# Designing a nanobody against an ArpU family regulator

The target is an ArpU family transcriptional regulator from Paenibacillus antarcticus, or possibly one domain of it.

Target sequence: MGAMEQLELFPKATESDIELAIQFLIEYPEMMAALKAMDRIGELSPSQKLLYASYKDKVETINIAVSSIIDEEVKDIIQHRYFKVSRRKYTVMRFQGKMSESTIDRRIEKGLITITNTLKVAGII

The binder is a nanobody, a single antibody domain with three variable loops, CDR1 to CDR3.

Starting nanobody: QVQLVESGGGLVQAGGSLRLSCAASGYTPFILALGWFRQAPGKEREGVAAMIIRLGLILYADSVKGRFTISRDKGKNTVYLQMDSLKPEDTATYYCAAEADTYTPDLEDHWGQGTQVTVSS

A model of the two together, with the target as the first chain:
Amino acid sequence: MGAMEQLELFPKATESDIELAIQFLIEYPEMMAALKAMDRIGELSPSQKLLYASYKDKVETINIAVSSIIDEEVKDIIQHRYFKVSRRKYTVMRFQGKMSESTIDRRIEKGLITITNTLKVAGII
Amino acid sequence: QVQLVESGGGLVQAGGSLRLSCAASGYTPFILALGWFRQAPGKEREGVAAMIIRLGLILYADSVKGRFTISRDKGKNTVYLQMDSLKPEDTATYYCAAEADTYTPDLEDHWGQGTQVTVSS
């Protein structure tokens, strides 16, 4: 009840919010590559400095959101699903010796809700 | 594994042009970024141009803006560097680089062997 009342002071996650969070997770490696490339180029234009700050804020907020997942197995599955492989089936193959495919899907969903809520509070979604 | 092969270097007079090519092969679905770096004798390797493929971001060092253009063939795993209005200070070994996303969370750098560009005054 208290956690839900705290969330009502900030927008609650919807299905479309979760879809946006998924897009940010998919883009996370590319934002990391962009930050690395900008560091190596050295001299950034004013518009590129704004983009750098935006990508850095998103990357850091995603890092915080993933680290806020208390269940280590949920965190592991999320990191594998979005940061280590490009396709769900590879995550199923990695984890199905430990739990059913439906359990893997439920744990991905649980982690996505946690991440989405953090991204909404931070104003990134 | 990603393999990168550069070509197109050579000797050119100041004010001239060259087009460098870099063919990427191997397991290319995991390439996130392509770029060009250069290193002159006695100097640190520096970034020249980069392309972040899905974000569509293109970056240039200030020293080459307006003179160099990075591009990519949509149907091929080939990245180009068109170098116009070349200056003697552009003389360097030019390296193609790729950032690949692997089954680990870390990005991996992949480098070509380099191609020499020499600009005479």

The site is mostly helical, covering the target's stretch from Ile26 to Glu43 and nearby residues such as Leu51, Tyr55 and Phe83. Numbering runs sequentially along each chain, without an antibody scheme.

Every structure, gain, loss and tie described here is a computed estimate, not a measurement. Each round makes swaps in the parent, the best nanobody so far.

## Round 1

What happens with Leu32Lys in CDR1 and Asp101Phe in CDR3?

Prediction: The variant scores level with the parent, which stays. Phe101 lies against the target's Tyr28, Pro29, Met32 and Phe83, where aspartate only grazed Pro29 and Phe83. Lys32 keeps leucine's contacts with the target's Pro29 and Glu30 but loses Ala33. A gain and a loss may be cancelling.

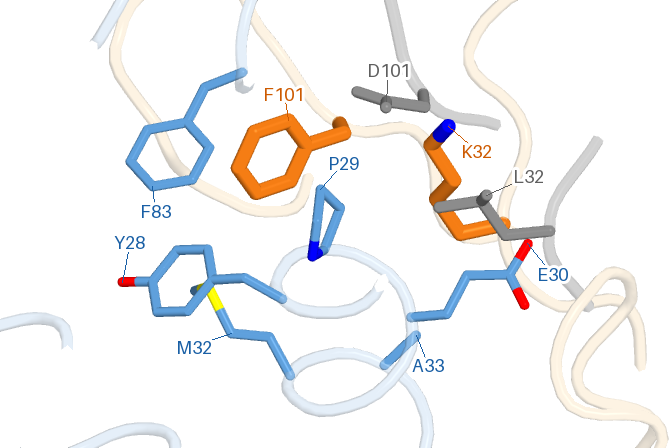
Asp101Phe and Leu32Lys near the target's Tyr28, Pro29, Glu30 and Phe83, with old side chains gray, new ones orange and target residues blue. In every panel, a dashed line is a polar contact in that particular model; only those that persist from model to model count as bonds in the text.

## Round 2

How does CDR2 take Arg54Leu, Leu57Phe and Leu59Gln?

Prediction: The trio scores far below the parent and yields no reliable pose. In the parent, Arg54 forms a salt bridge with the target's Glu30, Leu57 touches Met38 and Leu51, and Leu59 covers Ala37, Met38, Ile41 and Gln48. Lost charge pairing, added bulk or polarity on a greasy surface could each be responsible.

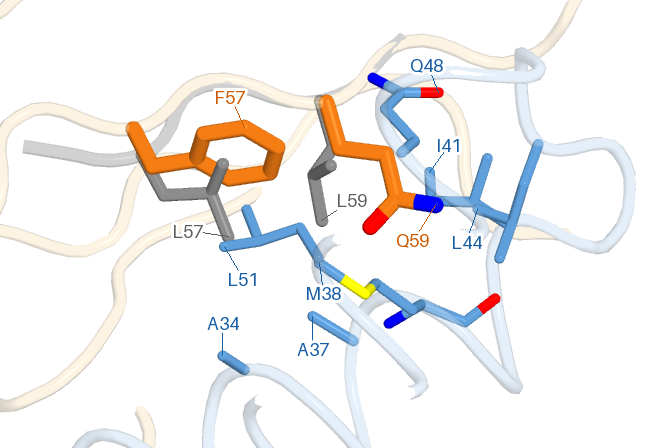
Leu59Gln and Leu57Phe, laid onto the parent's pose, by the target's Met38, Ile41 and Leu51.

## Round 3

What comes of Leu55Phe in CDR2 with Pro105Gly in CDR3?

Prediction: The pair outperforms the parent in silico and is carried forward. Phe55 retains leucine's contacts with the target's Glu30, Met31 and Tyr55 and adds Glu27, though it loses a backbone hydrogen bond to Glu30, which the binder's Ile53 now supplies. Gly105, like the proline, hardly meets the target. Broader coverage by the ring or a more flexible CDR3 could explain the gain.

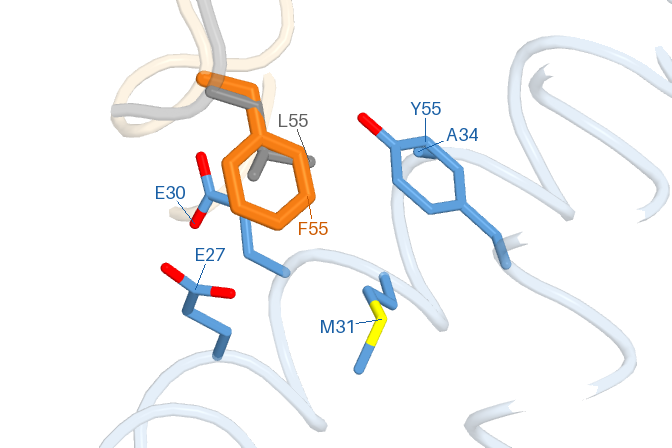
Leu55Phe among the target's Glu27, Glu30, Met31 and Tyr55.

## Round 4

Where do Phe30Ser in CDR1 and Tyr103Gly and Thr104Ile in CDR3 lead?

Prediction: Together they are computed to be favorable, giving a new parent. Both removed rings had rested on the target's Val85, and their replacements make little contact. Ile104 settles against the target's Tyr28 and Phe83, whereas threonine only brushed Lys84. A hydrocarbon side chain suits those aromatic neighbors, although the three swaps share the credit.

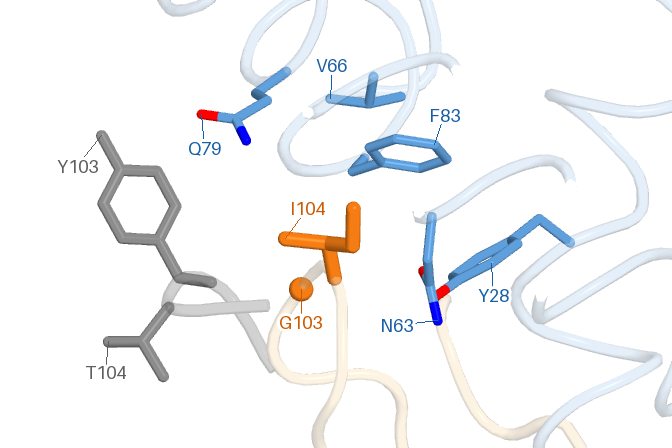
Thr104Ile and Tyr103Gly near the target's Tyr28 and Phe83, with the old binder laid onto the new pose.

## Round 5

What do Arg54Trp in CDR2 and Ile104Tyr in CDR3 do?

Prediction: They make little difference in silico, and the parent stays. Like arginine, Trp54 leans on the target's Glu30 and hydrogen bonds to it through the backbone. Tyr104 trades isoleucine's packing with the target's Tyr28 and Phe83 for contact with Lys84 and a backbone hydrogen bond to Phe83, perhaps an even exchange.

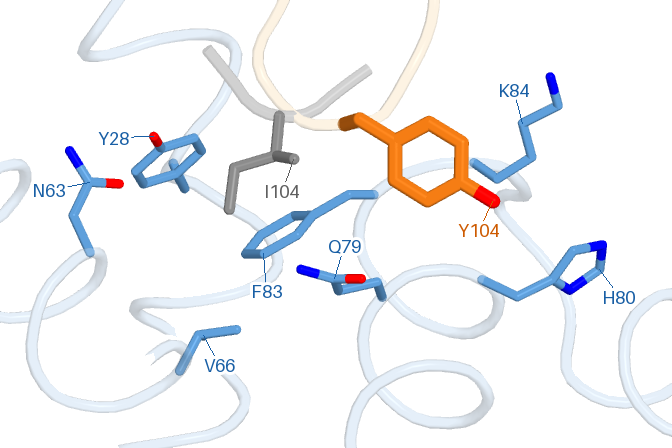
Ile104Tyr near the target's Tyr28, Phe83 and Lys84.

## Round 6

How do Leu32Ile in CDR1 and Leu57Tyr in CDR2 fare?

Prediction: They underperform the parent in silico by a wide margin, and the nanobody docks differently. Ile32 gives up the target's Pro29, Glu30 and Ala33 and just skims Ser86. Tyr57 leaves Leu51 for the target's His80, Lys84 and Val85, hydrogen bonding to His80. Both rings tried at 57 appear in heavy losses, suggesting limited room, but neither is tested alone.

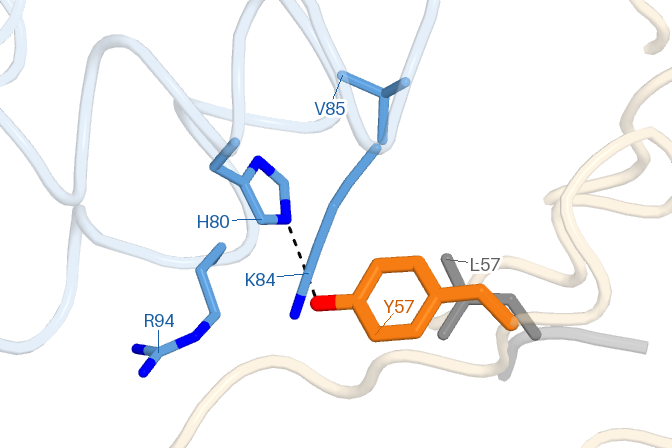
Leu57Tyr by the target's His80, Lys84 and Val85, with the old binder laid onto the new pose.

## Round 7

What is the effect of Asp101Met alone in CDR3?

Prediction: This swap scores above the parent and is kept. Aspartate touched only the target's Pro29, while methionine reaches Tyr28, Pro29, Met32 and Phe83. The binder's Gly103 and Gly105 also gain backbone hydrogen bonds to Phe83 and Tyr28, respectively, although CDR2 loses backbone bonds to Glu30.

A flexible, nonpolar side chain probably suits this hydrophobic patch better than a charge. Phenylalanine reached the same residues in round 1, where Leu32Lys may have masked a benefit.

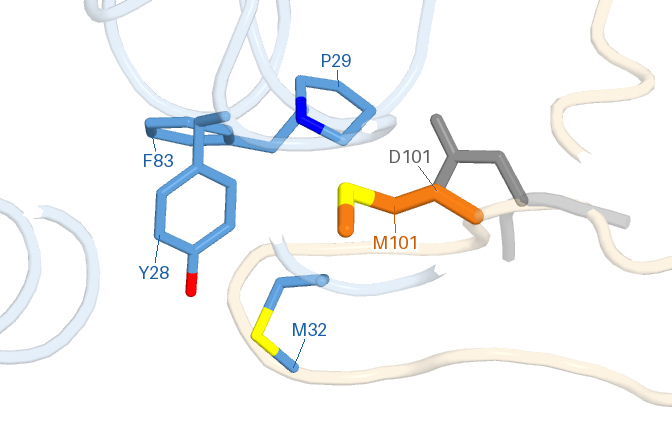
Asp101Met against the target's Tyr28, Pro29, Met32 and Phe83.

## Round 8

What about Thr102Tyr, next door in CDR3?

Prediction: The swap is computed to be neutral and is not kept. Threonine and tyrosine both sit at the fringe of the target's Phe83 and Lys84, so the larger side chain finds little extra surface.

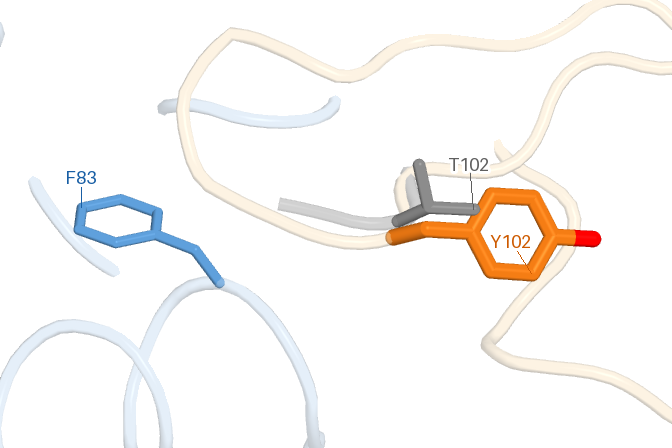
Thr102Tyr near the target's Phe83.

## Round 9

How does the design respond to Ile53Leu in CDR2 and Glu99Val in CDR3?

Prediction: It scores about the same, so the parent remains. Position 53 goes from no lasting contact to a faint one with the target's Glu30. Val99 forfeits glutamate's salt bridges to the target's Lys36 and Arg40. These may be dispensable because the binder's Asp109 pairs with the same residues.

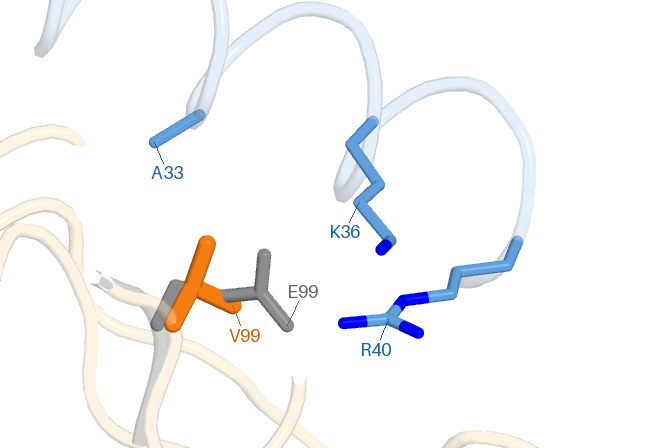
Glu99Val near the target's Ala33, Lys36 and Arg40.

## Round 10

What follows from Leu107Asp in CDR3?

Prediction: The swap is computed to be unfavorable and is dropped. Leucine lay against the target's Met32 and Lys36. Aspartate forms a salt bridge with Lys36 but loses Met32, while the binder's Glu99 loses its own bridge to that lysine. The design seems to pay with hydrophobic contact for a charge pair it already had.

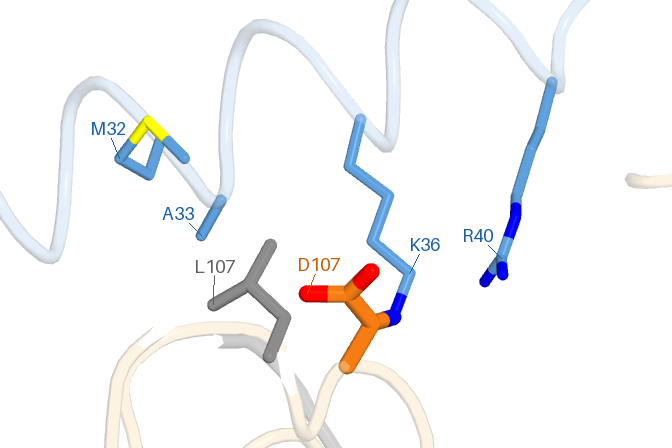
Leu107Asp beside the target's Met32 and Lys36.

## Round 11

What results from Ala50Gly and Leu59Glu in CDR2 plus Ile104Leu in CDR3?

Prediction: The variant falls far below the parent's score, with no dependable placement on the target. In the parent, Leu59 covers the target's Ala37, Met38 and Ile41, Ala50 sits at that patch's edge, and Ile104 meets Tyr28, Val66, Gln79 and Phe83. A charge on the nonpolar patch is a plausible cause, echoing Leu59Gln in round 2, but neither swap is isolated.

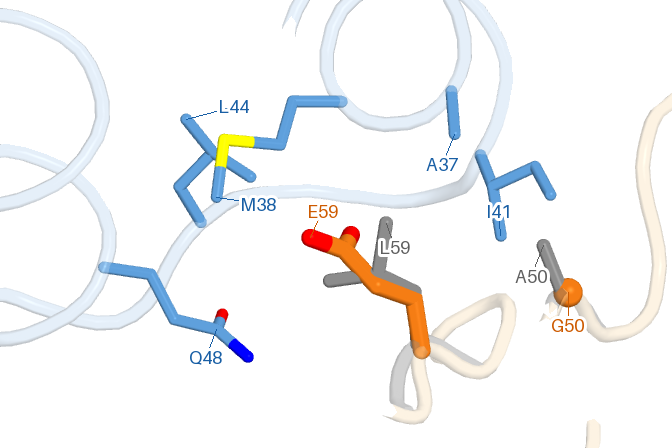
Leu59Glu and Ala50Gly, laid onto the parent's pose, by the target's Ala37, Met38 and Ile41.

## Round 12

What do Ile52Gly and Ile58Phe, both in CDR2, bring?

Prediction: In silico, they badly underperform the parent. Ile52 covered the target's Glu30, Ala33 and Ala34, while glycine scarcely reaches Glu30. The binder's Phe55 also loses the target's Met31 and Tyr55. Position 58 only grazes the target's Gln48 either way, so the likelier cause is the gap left over the two small alanines.

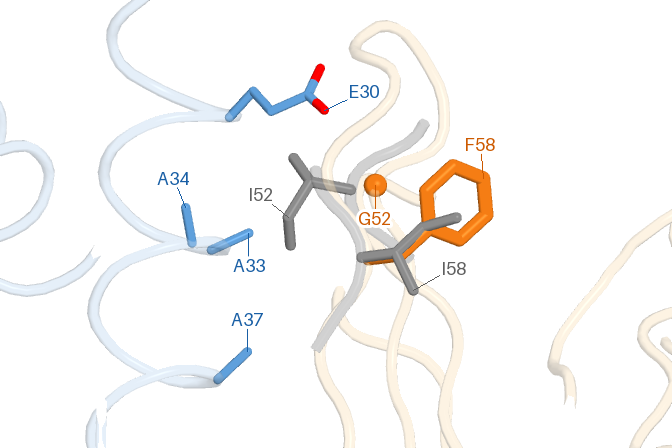
Ile52Gly and Ile58Phe, with the target's Glu30, Ala33 and Ala34.

## Round 13

How does CDR3 handle Leu107Gly with Asp109Tyr?

Prediction: The pair is computed to be strongly unfavorable. Gly107 loses leucine's hold on the target's Met32 and Lys36. Tyr109 rests on the target's Arg40 but cannot replace aspartate's salt bridges to Lys36 and Arg40, and the binder's Glu99 loses its Arg40 bridge too. Lost packing and lost charge pairing may both contribute.

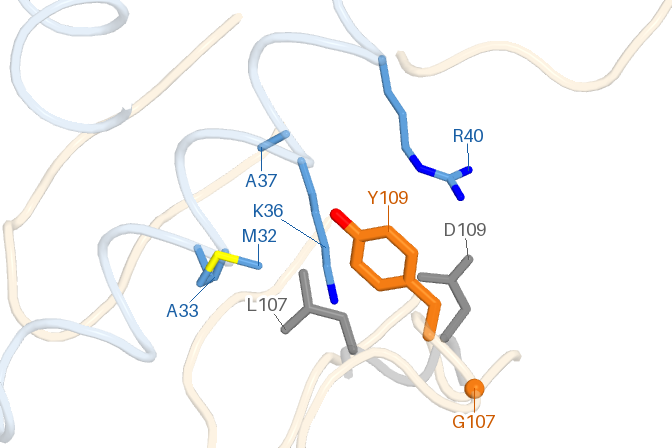
Asp109Tyr and Leu107Gly near the target's Met32, Lys36 and Arg40.

## Round 14

What happens with Leu34Tyr in CDR1 and Ala100Thr in CDR3?

Prediction: The variant outperforms the parent in silico and replaces it. Neither position makes lasting contact with the target, before or after, although the binder's Arg54 regains its salt bridge to Glu30. The swaps may help position the loops, but their own contacts do not explain the gain.

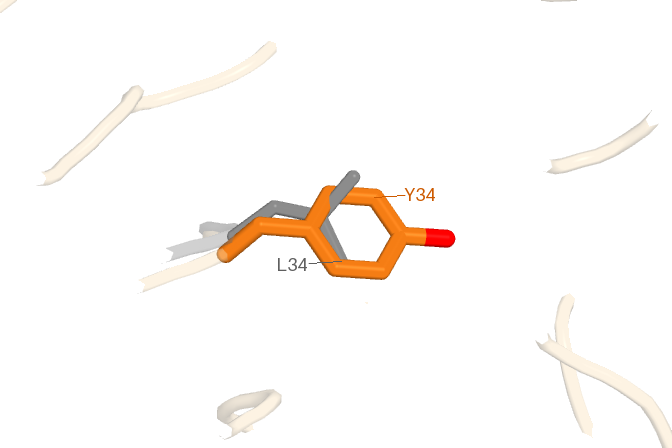
Leu34Tyr, with no target residue close enough to be drawn.

## Round 15

How does Ile58Ser in CDR2 compare?

Prediction: It scores on a par with the parent, which is retained. Isoleucine's glancing contact with the target's Gln48 disappears at no evident cost. This supports the inference that position 52 mattered more in round 12.

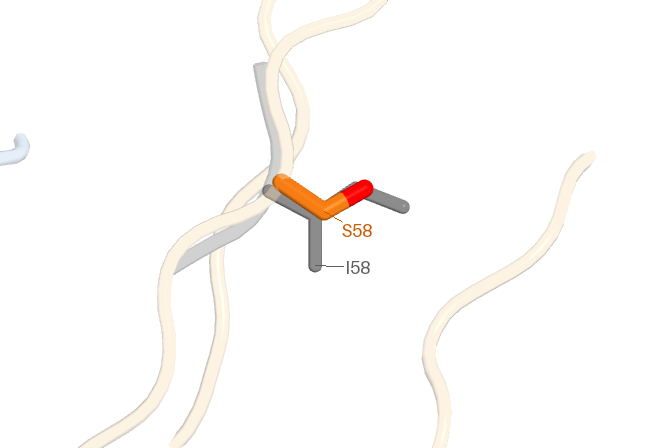
Ile58Ser, with no target residue near enough to be drawn.

## Round 16

What comes of Arg54Asn in CDR2 and Gly103Asp in CDR3?

Prediction: The combination scores below the parent and is set aside. Asn54 hydrogen bonds to the target's Glu30 but loses the salt bridge. Asp103 loses glycine's backbone hydrogen bond to the target's Phe83, and neighboring Ile104 comes away from Tyr28, Val66 and Phe83. Since round 5 tolerated replacing Arg54, the disturbed CDR3 may be the larger problem.

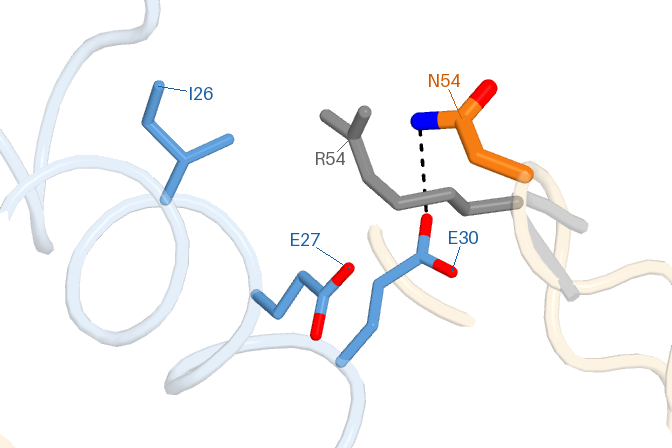
Arg54Asn near the target's Ile26, Glu27 and Glu30.

## The resulting design

The best design is the parent from round 14, carrying Phe30Ser, Leu34Tyr, Leu55Phe, Ala100Thr, Asp101Met, Tyr103Gly, Thr104Ile and Pro105Gly. It scores far above the starting nanobody and its interface is modelled with confidence, though whether it really binds is unknown.

Final nanobody: QVQLVESGGGLVQAGGSLRLSCAASGYTPSILAYGWFRQAPGKEREGVAAMIIRFGLILYADSVKGRFTISRDKGKNTVYLQMDSLKPEDTATYYCAAETMTGIGDLEDHWGQGTQVTVSS

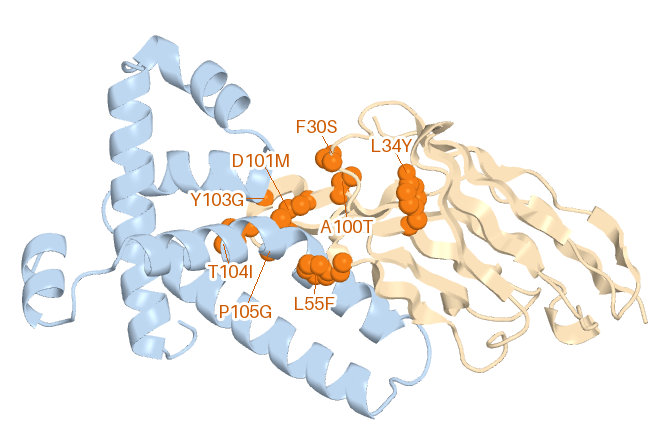
The whole final complex, with the target pale blue, the binder pale orange and side chains that differ from the start as orange spheres.

## What this target wants

The predictions favor nonpolar side chains from CDR3 over the target's Tyr28, Pro29, Met32 and Phe83. Met101 and Leu107 have the clearest support, each from a single swap. Ile104 adds packing, and glycines at 103 and 105 make backbone hydrogen bonds.

Along the target's helix, they favor the binder's Leu32 near Pro29 and Ala33, Ile52 over Ala33 and Ala34, Phe55 by Met31, and Leu59 on Ala37, Met38 and Ile41, with Leu57 reaching Leu51. Charge pairs complete the interface: the binder's Asp109 faces Lys36 and Arg40, and Arg54 faces Glu30. Binder positions 58, 99 and 102 appear more forgiving.

The predictions argue against aspartate at 101 or 107. Less certainly, because these swaps came with others, they disfavor glycine at 52 or 107, aromatic rings at 57, polar or charged side chains at 59, aspartate at 103 and loss of the acid at 109.